Nanobody replacements on the helical face of a LysR-type DNA-binding domain

The surface covered by this binder is mostly helical, a band of leucines, alanines and glutamines with charged residues along its edges, joined by a few residues from the flexible start of the chain. It belongs to the HTH lysR-type domain-containing protein of Loigolactobacillus rennini, and the binder is a nanobody. Every structure and every outcome described here was computed; none was measured in an assay. Residues are numbered sequentially along each chain shown, so nanobody numbers may differ from standard antibody schemes.

Target sequence: MMQREFDYQLTLRLKRHGVFFGPGVVEVLQLVGQYGSLNAAAQKMGMSYNKAWRIIHHAEKQWAIPLITSSVGGANGGGTQLAPAAKVLIQRYLAFEAAAQQQVDQLFSHYFADIKIGMSEAQMHEK

Starting nanobody: QVQLQESGGGLVQAGGSLRLSCAASGSDFSNSRMGWYRQAPGKQREFVAISYGEYIYIAGSVKGRFTISRDNAKNTVYLQMNSLEPEDTAVYYCNVRLGGRNYWGQGTQVTVSA

In the starting model, the CDR2 tyrosines Y52, Y55 and Y57 covered the greasy part of the surface, around the target's Q30, I90, L94, A95 and A98. In CDR1, S30 hydrogen-bonded to K44, N31 to E27, and R33 formed a salt bridge with E97. The binder's own R97, in CDR3, also paired with the target's E97. Framework residues R45, F47, Y93 and W104 reached the target's M2, A98, Q102 and D105.

1. Grafting R97S onto the starting design was predicted to leave its grip on the target essentially unchanged, so the start remained the running best. The binder's R97 had made a salt bridge with the target's E97 and a hydrogen bond to the backbone of L10. S97 held no lasting contact, though W104 gained a hydrogen bond to D7. Because R33 also pairs with E97, the second arginine may have been largely redundant.

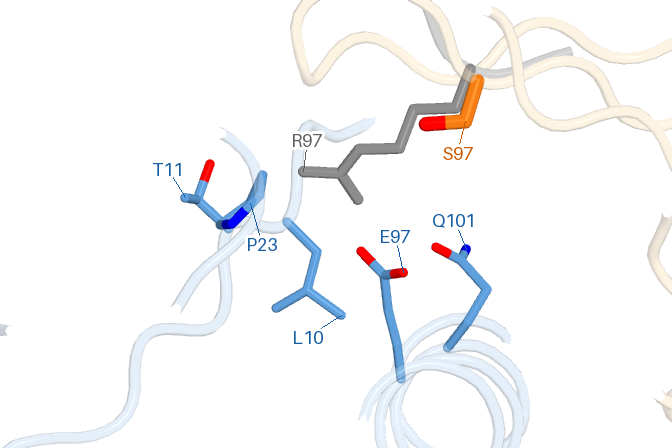
R97S in close-up, with the old side chain gray, the new one orange and the target's residues, including L10 and E97, blue. Throughout, dashed lines are the polar contacts of just the one model drawn; the discussion ignores those that don't recur across predictions.

2. Once G53H was introduced, the predicted interaction between binder and target weakened greatly, and the replacement was dropped. G53 sits in CDR2, where it only grazed the target's Q30. With histidine there, the model no longer settled on a confident placement of the nanobody. A likely reason is size: glycine has no side chain, and the imidazole ring may not have fitted in so close a spot.

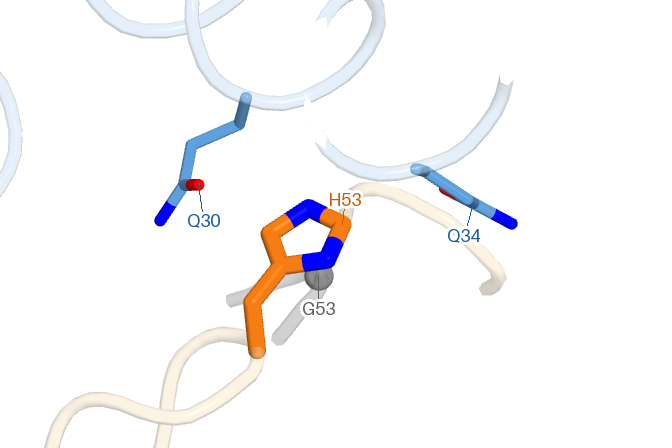
G53H in close-up, with the target's Q30 and Q34.

3. Binding after Y57V was predicted to be better than that of the starting design, and V57 was carried forward. Y57, in CDR2, had rested against the target's A95 and A98; V57 lay against L94 and A95 instead. A compact, wholly nonpolar side chain probably suits this leucine and alanine patch better than a large ring bearing a hydroxyl.

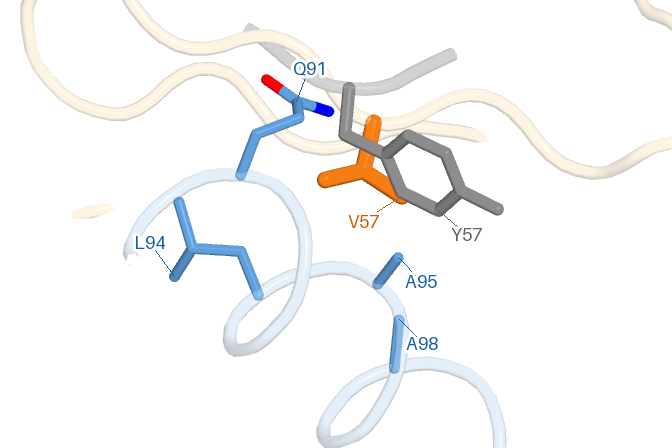
Y57V in close-up, with the target's Q91, L94, A95 and A98.

4. Grafting Y52K onto the running best was predicted to leave its grip on the target about the same, and Y52 was kept. This CDR2 tyrosine lay over the target's Q30 and L94. K52 stayed against both and added a hydrogen bond to Q30, while R33, Y37 and R97 of the binder each gained a hydrogen bond elsewhere. The new polar contacts may simply have offset the loss of an aromatic ring beside L94.

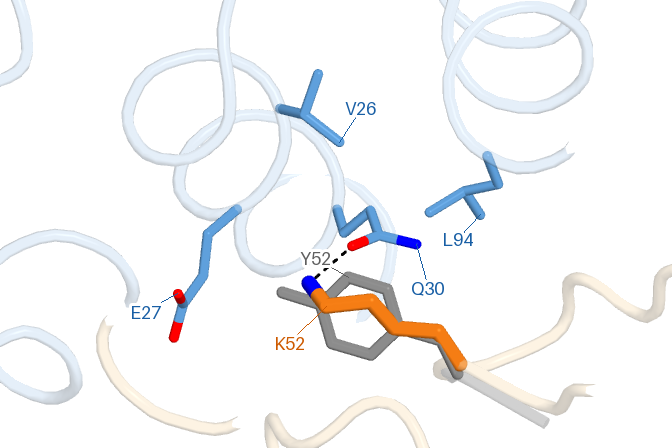
Y52K in close-up, with the target's V26, E27, Q30 and L94.

5. Once Y52D was introduced, the interaction was predicted to become far weaker, and the variant was set aside. The ring over the target's Q30 and L94 was replaced by a short, negatively charged side chain, and no confident placement of the binder survived. Aspartate offers little to a leucine, and its charge may also have been unwelcome with E27 nearby.

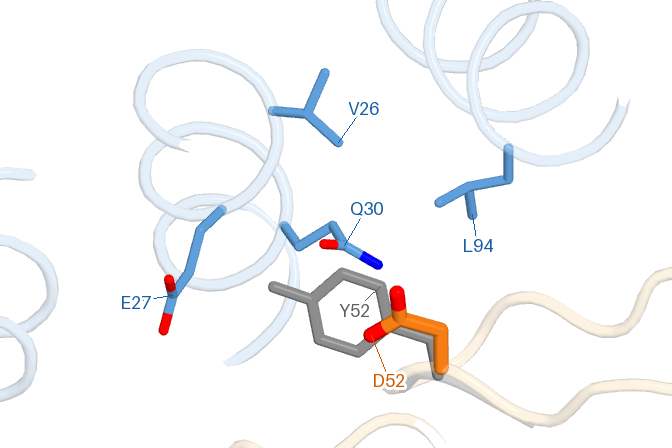
Y52D in close-up, with the target's V26, E27, Q30 and L94.

6. Binding after R33D was predicted to be far worse than that of the running best, so R33 stayed. In CDR1, R33 formed a salt bridge with the target's E97. Aspartate reverses the charge, and the model lost its confident placement. The natural inference is that two acidic residues repelled each other where an opposite pair had been.

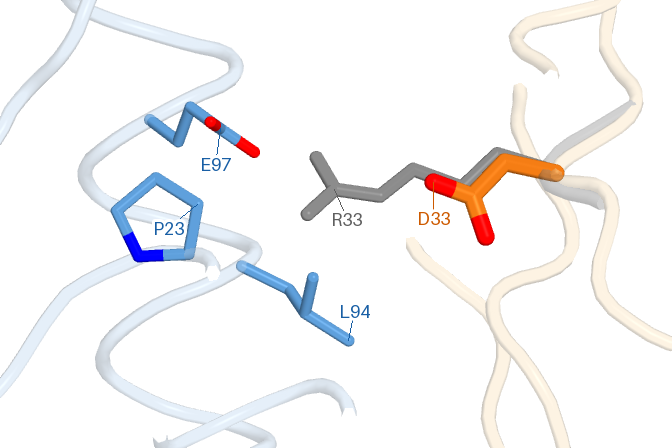
R33D laid onto the earlier design's pose, with the target's P23, L94 and E97.

7. Grafting E54W onto the running best was predicted to loosen its grip on the target, and the replacement was not kept. E54, in CDR2, had only grazed the target's K87. W54 turned to G33 and Q34, and R45, R97 and G100 of the binder picked up contacts of their own. Those gains did not carry the variant; giving up a negative charge near a lysine may have been part of the cost.

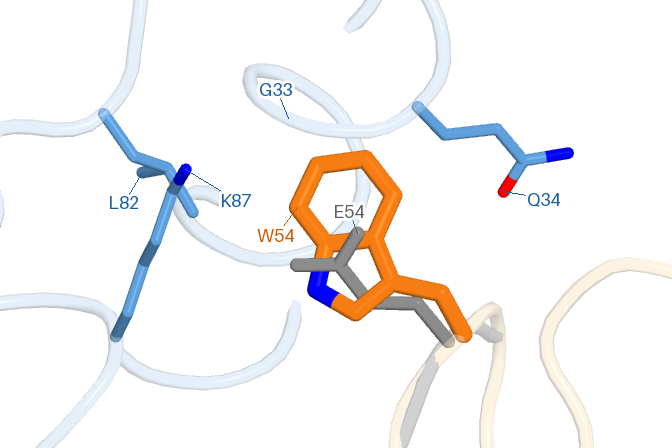
E54W in close-up, with the target's G33, Q34, L82 and K87.

8. Once S30F was introduced, the interaction was predicted to strengthen, and F30 joined V57 in the running best. In that background, S30, in CDR1, had made only light contact with the target's Q34, Y35 and K44. F30 lay firmly against all three and added L31. Its neighbor N31 gained a hydrogen bond to Q30, and R45 a salt bridge with D7. The larger, aromatic side chain probably helped by covering surface that serine left open.

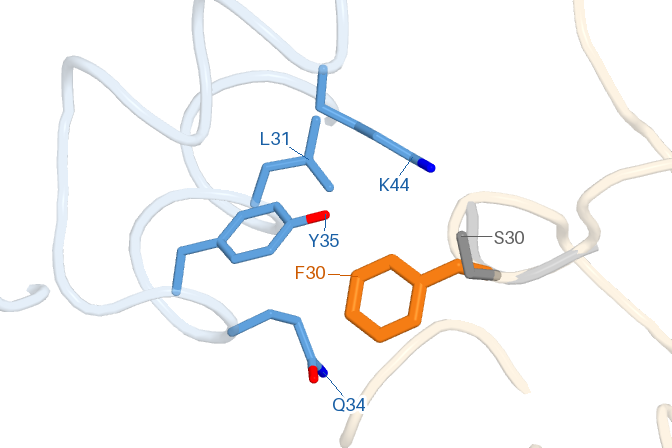
S30F in close-up, with the target's L31, Q34, Y35 and K44.

9. Binding after V57A was predicted to be far worse than that of the running best, and V57 was retained. The valine had lain against the target's L94 and A95; with alanine, the model found no confident placement. Alanine is also nonpolar, so the likelier fault is size: it may be too small to fill the space beside L94.

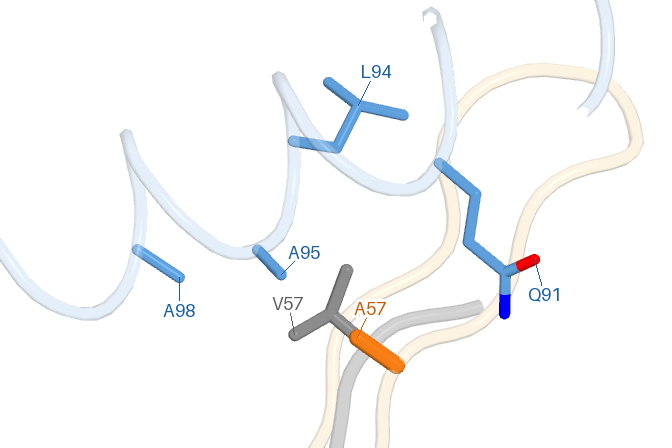
V57A in close-up, with the target's Q91, L94, A95 and A98.

10. Grafting G53E onto the running best was predicted to loosen its grip on the target severely, and G53 was kept. E53 did rest against the target's Q30, and three other binder residues gained contacts. Against that, D28 lost its salt bridge with K44, N31 its contact with L31, and R45 its salt bridge with D7. As with histidine here, a bulky side chain in place of glycine seems to have disturbed the surrounding fit.

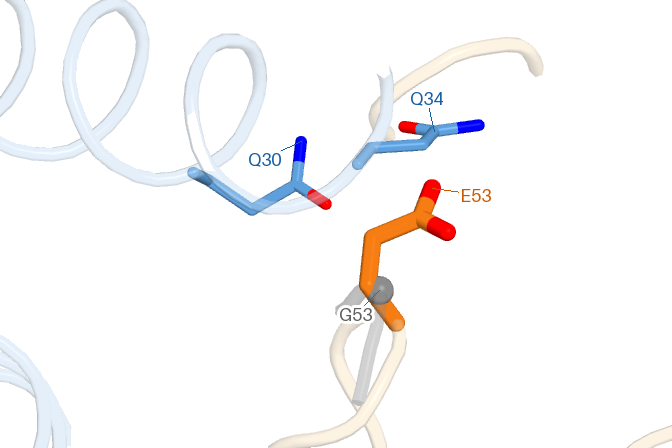
G53E in close-up, with the target's Q30 and Q34.

11. Once I56L was introduced, the interaction was predicted to weaken, and I56 remained. This CDR2 residue touches the target through its backbone, which hydrogen-bonds to Q91, and L56 preserved that bond. The recorded losses lay elsewhere, in R45's salt bridge with D7 and its backbone hydrogen bond to Q102. The contacts do not show why leucine would cause them.

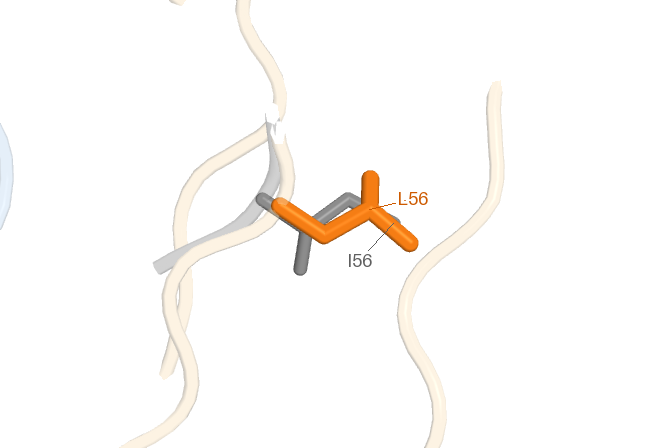
I56L in close-up, with no target residue close enough to be drawn.

12. Binding after Y52K, now tried alongside F30, was predicted to be far worse than that of the running best, and Y52 was kept again. K52 still reached the target's Q30 and L94, with hydrogen bonds to Q30 from both side chain and backbone. This time, however, CDR1 lost ground: D28 let go of K44, F30 of Q34, and N31 of Q30. Lysine therefore appears less compatible with the phenylalanine background, though the contacts do not reveal how the two positions influence each other.

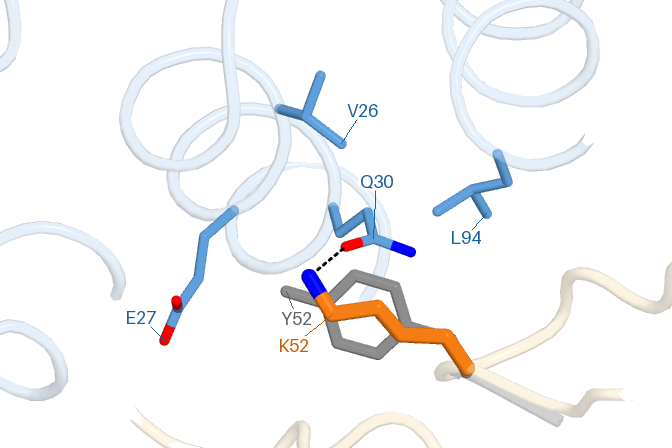
Y52K in close-up, with the target's V26, E27, Q30 and L94.

13. Grafting Y55F onto the running best was predicted to improve its grip on the target, and F55 was carried forward. Y55, in CDR2, already lay among the target's Q30, K87, I90, Q91 and L94. F55 kept all of these and added L82, while neighboring E54 formed a salt bridge with K87. The change removes only a hydroxyl, so the less polar ring probably suits this leucine and isoleucine pocket better.

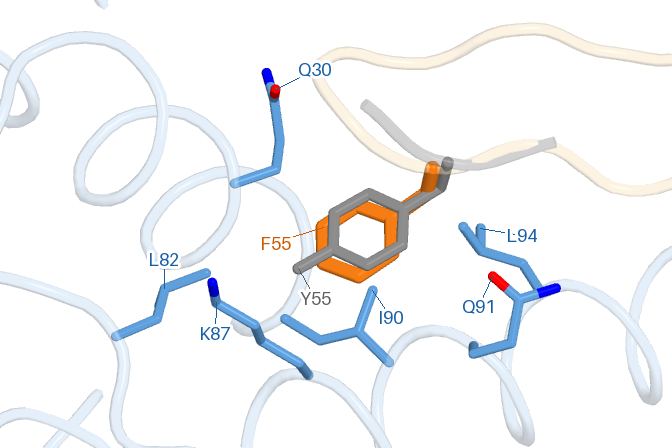
Y55F in close-up, with the target's Q30, L82, K87, I90, Q91 and L94.

14. Once I56P was introduced, the predicted interaction persisted essentially unaltered, and I56 stayed in place. P56 kept the backbone hydrogen bond to the target's Q91, and R45 gained one to the backbone of M2. Since the contact at this position comes from the backbone, the loss of isoleucine's side chain may have mattered little.

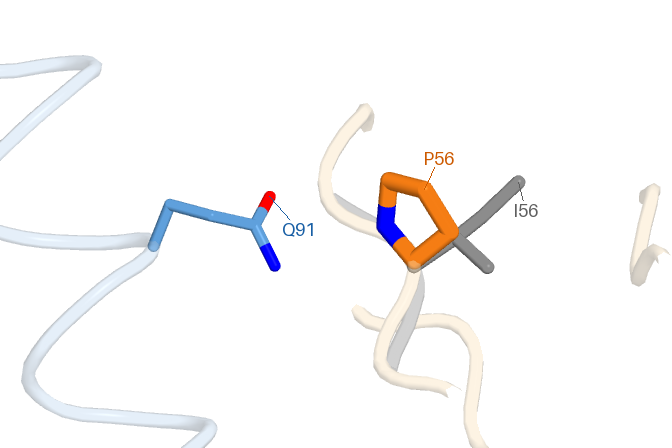
I56P in close-up, with the target's Q91.

15. Binding after V57I was predicted to be on par with that of the running best, and V57 was kept. I57 held the valine's contacts with the target's L94 and A95 and extended to Q91. Both side chains are branched and nonpolar, which may be why the extra carbon brought no clear benefit.

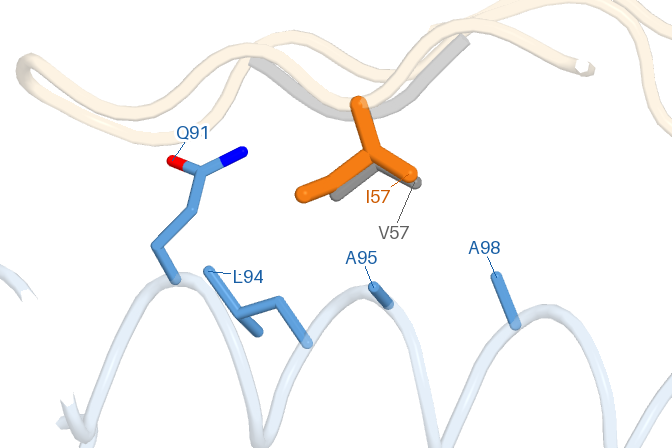
V57I in close-up, with the target's Q91, L94, A95 and A98.

16. Grafting R97N onto the running best was predicted to leave its grip on the target about the same, and R97 was not replaced. By this stage the binder's R97 only skimmed the target's E97, and N97 made no lasting contact. As with serine earlier, little seems to have been lost because little depended on this side chain.

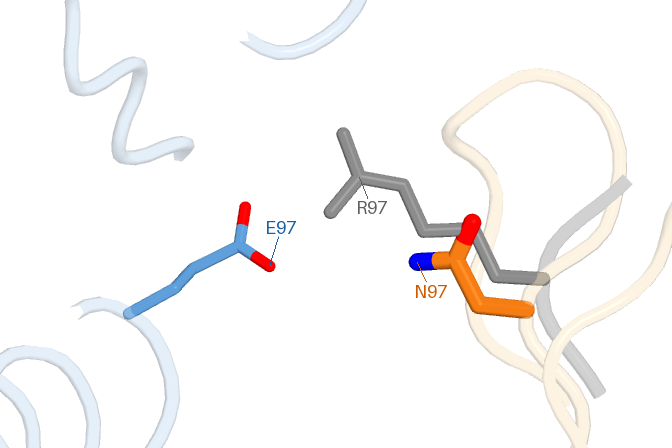
R97N in close-up, with the target's E97.

The overall best is therefore the starting nanobody with Y57V, S30F and Y55F, predicted to bind far better than the start. Its modelled interface is confident, though whether it binds in reality is unknown.

Final nanobody: QVQLQESGGGLVQAGGSLRLSCAASGSDFFNSRMGWYRQAPGKQREFVAISYGEFIVIAGSVKGRFTISRDNAKNTVYLQMNSLEPEDTAVYYCNVRLGGRNYWGQGTQVTVSA

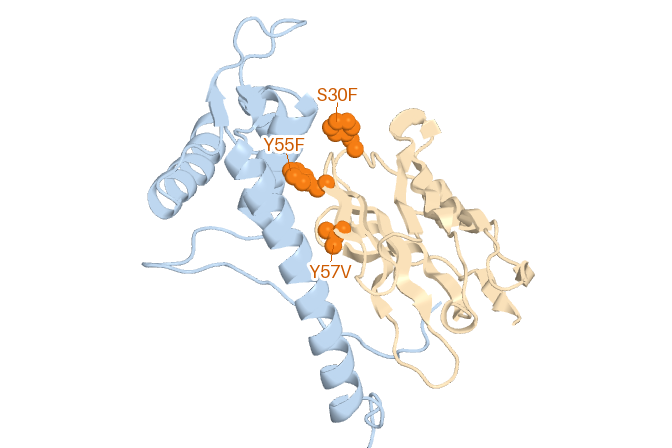
The whole final complex, target pale blue and binder pale orange, with the side chains that differ from the start as orange spheres.

What the predictions favor on this target is a greasy CDR2 center framed by well-placed charges. Position 55 wants an aromatic ring, preferably without a hydroxyl, among L82, I90 and L94. Position 57 wants a mid-sized branched nonpolar side chain against L94 and A95: valine and isoleucine served equally, tyrosine was poorer and alanine far poorer. Position 30 gained from phenylalanine over L31, Q34, Y35 and K44. Tyrosine is the safest choice at 52, since aspartate failed badly and lysine was tolerated only before F30 was present.

Among the charges, R33 should stay positive opposite the target's E97, and an acid at 54 looks preferable to tryptophan near K87. Position 53 is best left as glycine, as both larger side chains tried there were heavily penalized. Position 56 accepted proline but not leucine, for reasons that remain unclear. Position 97 of the binder tolerated serine and asparagine, so it appears to be the freest of the positions tested.